Designing a minibinder against elongation factor P

Target, elongation factor P: MRVIASSIRKGNVIEQDGKLYVVVSAENIHPGKGTPVSQIEMRRISDGVKISERYKTTDQVEKATIEERNFTFLYEDGDGYHFMNPETYDQVQVSKDVVGDAAAYLQPDMTVKLSTHDVNVVSLALPQRVTLEVVETEPVTKGQTASSSYKPAVLSNGIRTTVPPHIAVGTRIVVMTEDGSYSERAKD

Starting minibinder, 85 residues: SDERLRRYRRVQVKIIFIILRKYRSMSEEEKELAIETLKILLQNIEESKELEGKEVKQKQVKYKIKVNGKTRTVLKIKAIAKGEQ

The site lies on target strands and loops, mainly from L74 to Q93. At the start, binder helix 1 rests against target L74, Y75, M84 and Y89, while binder strand 2 runs beside target D90 and Q91. Residues below belong to the binder unless marked as the target's. All structures and outcomes are computed predictions, so experiments might show something different.

Q: With I to K at position 19, is the candidate predicted to bind more tightly or more loosely than the starting design?

A: Far more loosely. I19 in helix 1 lies against target Y89, and with lysine the model finds no reliable placement for the binder. A charged tip probably suits this aromatic surface poorly. The starting design remains the current lead.

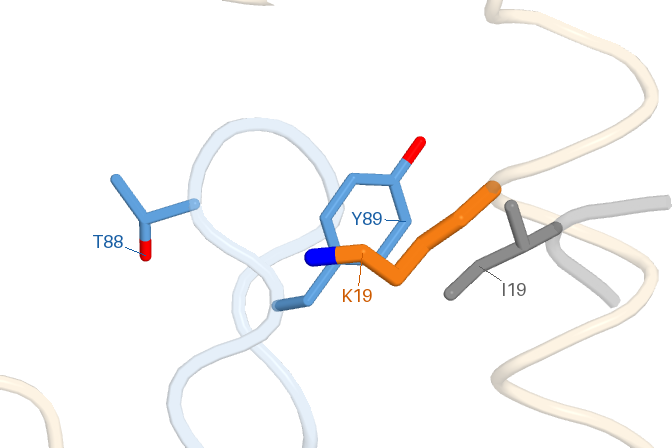
I to K at position 19 near target T88 and Y89, with the old side chain gray, the new one orange and target residues blue. Throughout, dashed lines are the polar contacts of just the one model drawn; some don't hold up in repeat predictions, and the text doesn't count them.

Q: A colleague expects R in place of K at position 14 to weaken binding. Does the prediction agree?

A: No, predicted binding is comparable. Arginine keeps this helix 1 position's hydrogen bond to the target L74 backbone and adds a salt bridge to target D109. R7 loses its bridge to target D77, perhaps cancelling the gain. K14 stays.

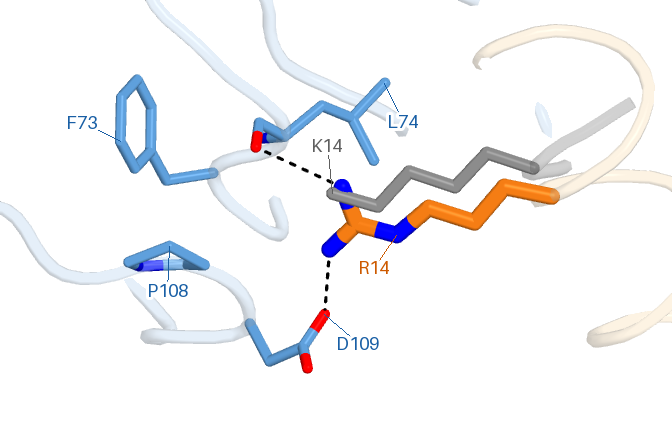
K to R at position 14, beside target L74 and D109.

Q: What is the impact of K to P at position 76?

A: Predicted binding strength decreases. K76 in strand 2 bonds to the target T88 backbone and pairs with target D90; the proline candidate has no dependable pose and is dropped. Proline's rigid ring may distort the strand.

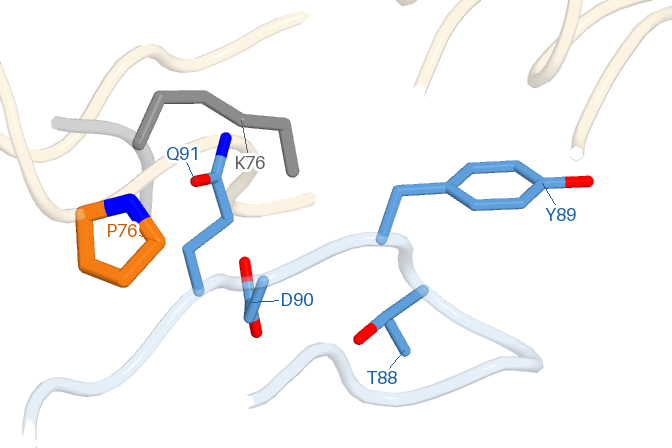
K to P at position 76, with target T88 through Q91.

Q: Do V to R at position 11 and K to T at position 22 tighten or loosen binding?

A: They loosen it in the model, and neither is kept. In helix 1, V11 touches target Y75 and K22 bonds to the target P86 backbone. The candidate's placement is uncertain, and either mutation could be responsible.

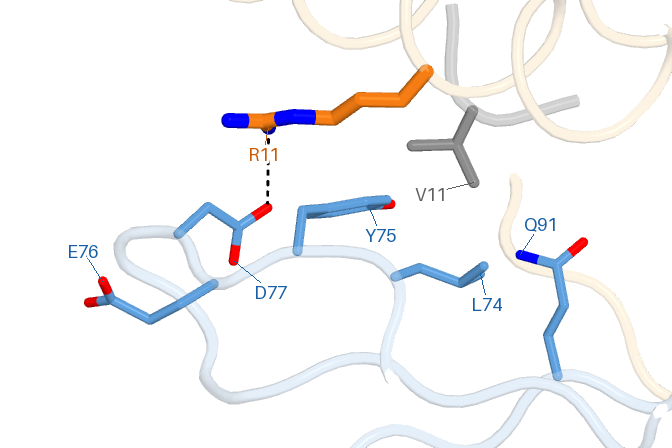
V to R at position 11, near target L74 and Y75.

Q: Is my colleague justified in expecting poorer binding from R to H at position 4 with R to Y at position 7?

A: Yes, predicted binding is poorer. These helix 1 arginines form salt bridges with target D79 and D77, respectively. H4 makes no lasting contact, while Y7 leans on target Y75. Losing positive charge beside an acidic patch plausibly hurts, and both arginines stay.

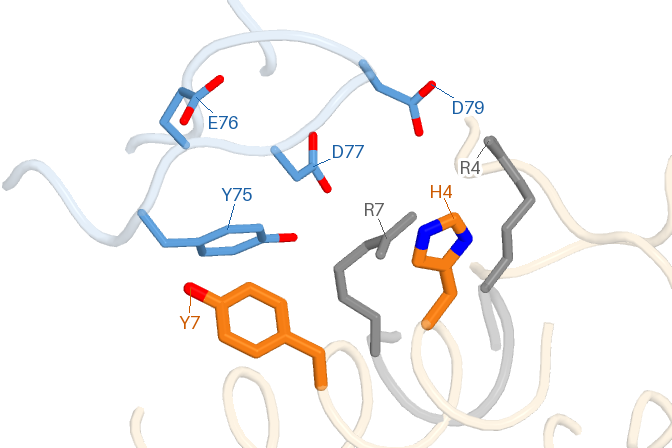
R to H at position 4 and R to Y at position 7, with target Y75, D77 and D79.

Q: How do L to K at position 75 and I to A at position 77 affect binding strength?

A: It is essentially unaffected in the model. In strand 2, K75 keeps the backbone hydrogen bond to target D90 and adds one to target Q91, while A77 largely gives up isoleucine's packing on that glutamine. Gains and losses may balance. The current lead stands.

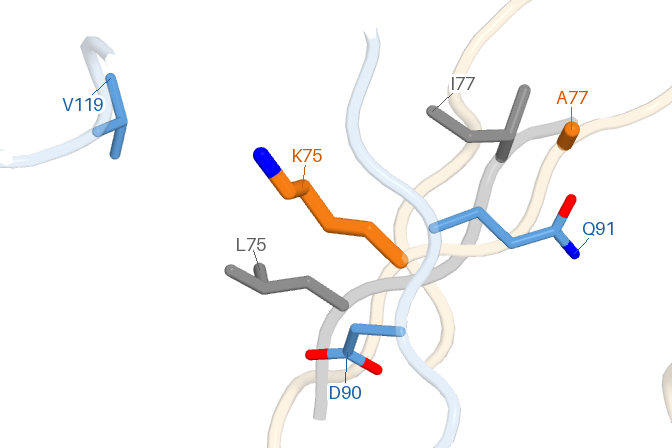
L to K at position 75 and I to A at position 77, beside target D90 and Q91.

Q: Is binding tighter or looser with K to V at position 22 and Q to V at position 60?

A: Neither; it is predicted to be about the same. Hydrogen bonds to the backbone of target P86 and Q91 disappear, but V60 in strand 1 settles against target V92 and Q93, possibly compensating. Neither mutation is adopted.

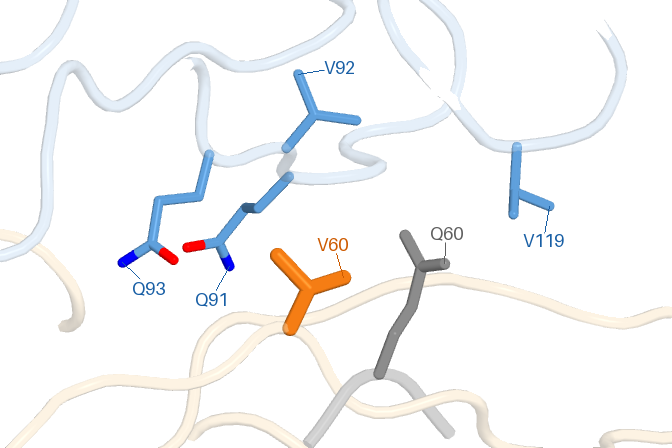
Q to V at position 60, with target Q91, V92 and Q93.

Q: My colleague suspects that I to E at position 77 weakens binding. Is that so?

A: No, predicted binding is stronger. Isoleucine packs only against target Q91, whereas glutamate also lies against target H82 and hydrogen-bonds to target Y75 and H82. Engaging more of this surface probably helps. This candidate becomes the current lead.

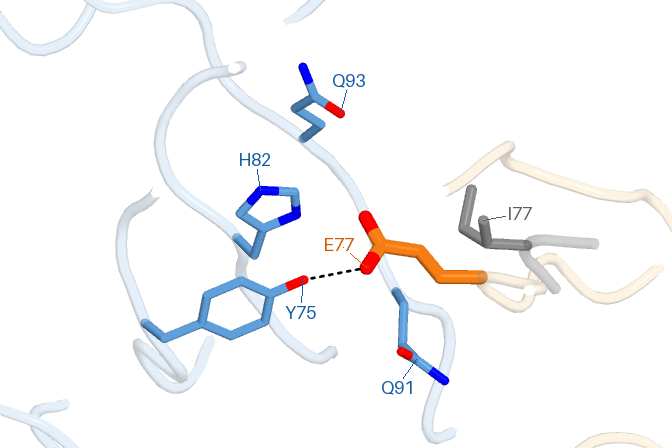
I to E at position 77, among target Y75, H82 and Q91.

Q: What follows from I to S at position 15 with L to K at position 33?

A: Computed binding strength falls sharply, and the pair is discarded. I15 in helix 1 sits against target M84 and Q91, while serine only grazes target L74 and M84. Position 33 in helix 2 makes little contact before or after. The binder changes pose, possibly because it loses a hydrophobic anchor, though the two effects cannot be separated.

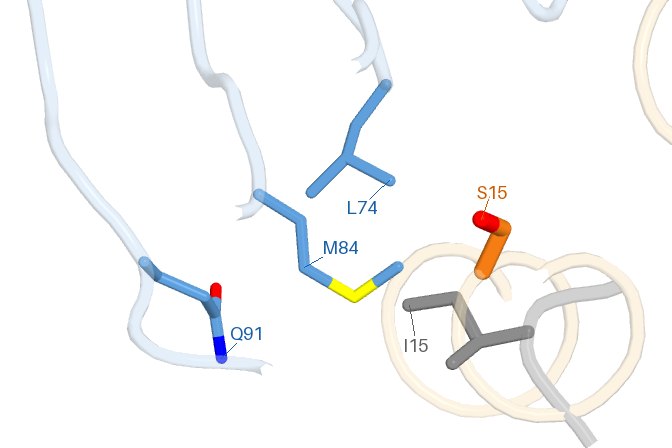
I to S at position 15, with target L74, M84 and Q91.

Q: With Q to F at position 58 and L to P at position 75, does the candidate hold more tightly or more loosely?

A: Much more loosely, the model predicts. F58 in strand 1 loses glutamine's hydrogen bond to target Y75. P75, lacking an amide hydrogen, loses the backbone bond to target D90, and E77 no longer bonds to target H82. Any of these losses may matter. The current lead is unchanged.

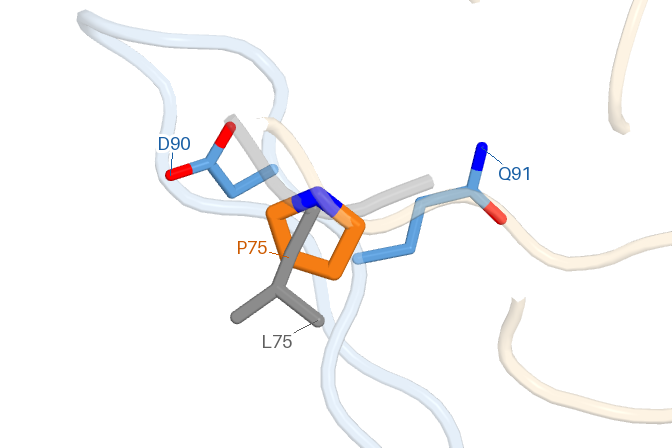
L to P at position 75, beside target D90 and Q91.

Q: Would T to Q at position 37 and Q to M at position 58 impair binding, as my colleague thinks?

A: No, modelled binding improves, and both enter the current lead. M58 trades the bond to target Y75 for packing against target H82 and backbone hydrogen bonds to target D79 and Q93. Q37 in helix 2 only brushes target Y89, where threonine was packed, but K22 and M26 now meet that ring. Either region could supply the gain.

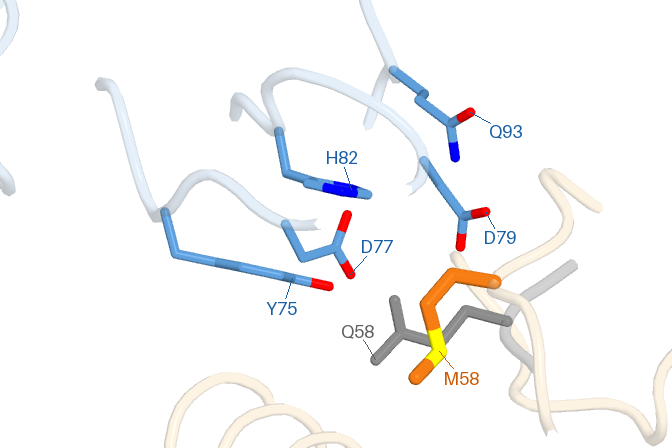
Q to M at position 58, near target D79, H82 and Q93.

Q: What is the effect of K to R at position 57 with Q to F at position 60?

A: Predicted binding strength decreases, so this strand 1 pair is set aside. R57 loses lysine's faint contact with target D79. F60 exchanges a hydrogen bond to the target Q91 backbone for packing along target Q91 to Q93. Meanwhile M58 loses its bond to target D79, and E77 its packing.

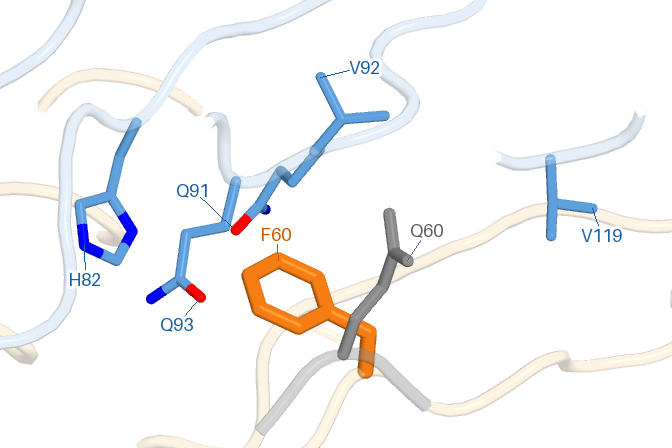
Q to F at position 60, with target H82 and Q91 through Q93.

Q: Does K to R at position 57 alone make binding tighter or looser?

A: Neither; predicted binding is similar, and K57 stays. Both side chains merely skim target D79. This points to F60 as the previous candidate's problem, perhaps because its bulk disturbs neighbouring contacts.

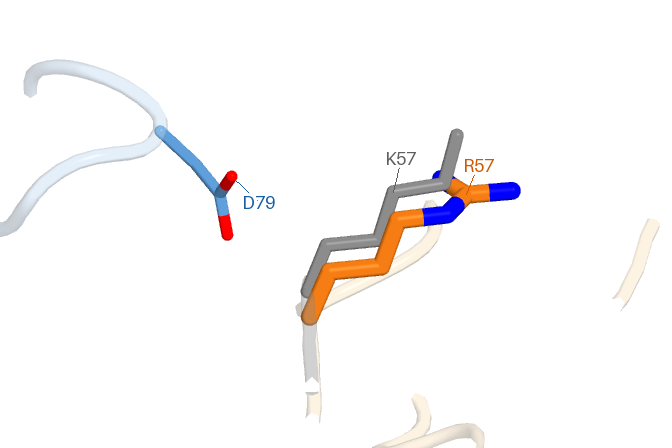
K to R at position 57, near target D79.

Q: My colleague expects weaker binding from I to V at position 19 with E to Y at position 77. Does the model agree?

A: Yes, it predicts far weaker binding, and neither is retained. V19 still contacts target Y89. Y77 engages target Q91 to Q93 but gives up the bonds to target Y75 and H82, while M58 loses its bond to target D79. Tyrosine may fit poorly, although the smaller valine could contribute.

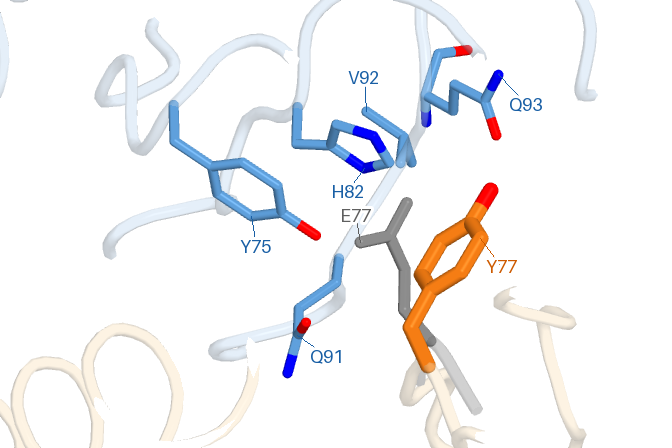
E to Y at position 77, among target Y75, H82 and Q91 through Q93.

Q: How does R to H at both positions 4 and 7 change binding strength?

A: It decreases in the model. In the current lead, R4 forms salt bridges with target D77 and D79; H4 touches and hydrogen-bonds to only the first. Position 7 rests on target Y75 either way. Mostly neutral histidine probably serves this acidic patch less well, and the arginines remain.

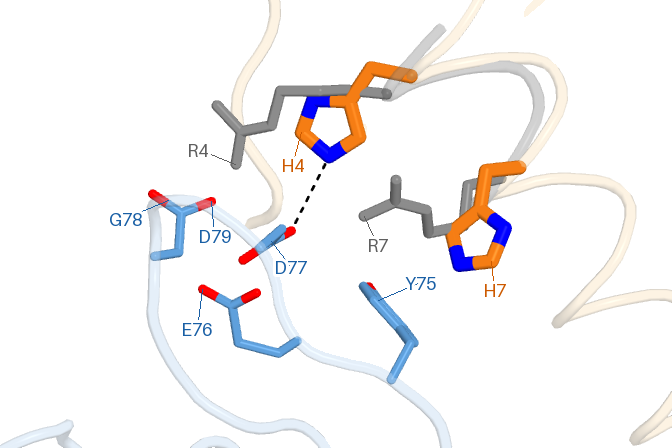
R to H at positions 4 and 7, with target Y75, D77 and D79.

Q: Is the hold tighter or looser with K to R at position 22 and Q to R at position 60?

A: Far looser, by prediction, so both are dropped. R22 keeps lysine's contacts and adds a hydrogen bond to target Y89. R60 loses the bond to the target Q91 backbone and lies against target V92. These contacts do not explain so large a fall.

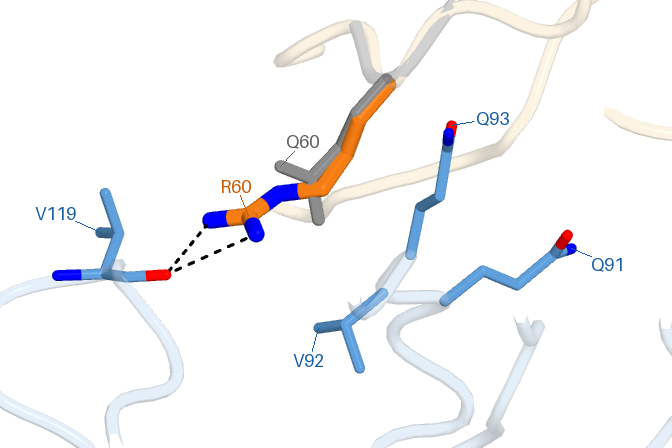
Q to R at position 60, beside target Q91, V92 and Q93.

Q: Do K to G at position 76 and E to I at position 77 weaken binding, as my colleague supposes?

A: No, predicted binding is stronger, and both are kept. G76 gives up a bond to the target Y89 backbone. I77 loses glutamate's hydrogen bonds but still packs against target H82 and Q91. In helix 2, L33 and Q37 gain contacts with target T88, and Q37 with target Y89. Glycine may let the binder settle differently, but it is not tested alone.

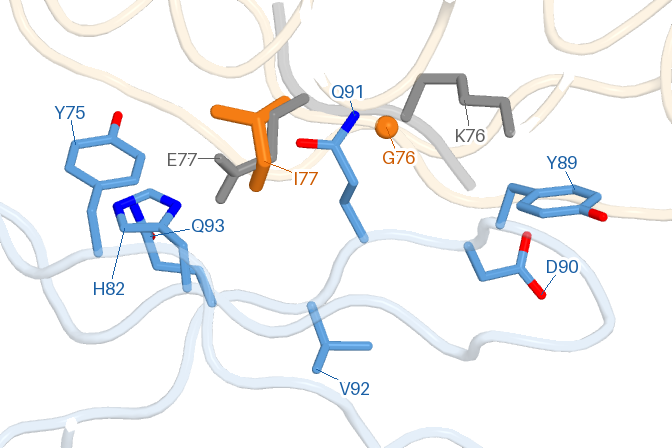
K to G at position 76 and E to I at position 77, with target H82, Y89 and Q91.

The best design carries Q37, M58 and G76, with position 77 back to isoleucine. Its interface is modelled with confidence, and it is predicted to bind far better than the start.

Final sequence: SDERLRRYRRVQVKIIFIILRKYRSMSEEEKELAIEQLKILLQNIEESKELEGKEVKMKQVKYKIKVNGKTRTVLGIKAIAKGEQ

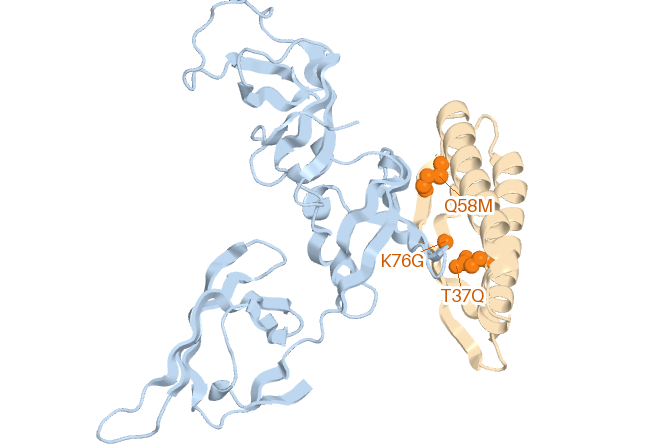
The whole final complex, with the target pale blue, the binder pale orange and side chains that differ from the start as orange spheres.

Along helix 1, the predictions favor arginines at positions 4 and 7, near the target stretch from Y75 to D79. They also favor hydrophobic side chains at 11, 15, 18 and 19, covering target L74, Y75, M84 and Y89, although position 18 is never varied. K22, M26, L33 and Q37 extend the interface around target P86 to D90.

In the strands, the favored arrangement has backbone hydrogen bonds from M58 to target D79 and Q93, and from L75 to target D90 and Q91. Position 77 does best when it reaches target H82 as well as target Q91, either as glutamate or as isoleucine beside G76. The predictions argue against lysine at 19, proline in strand 2 and removing both arginines at 4 and 7. With less certainty, because the mutations come in pairs, they also discourage serine at 15, tyrosine at 77 and bulky side chains at 60.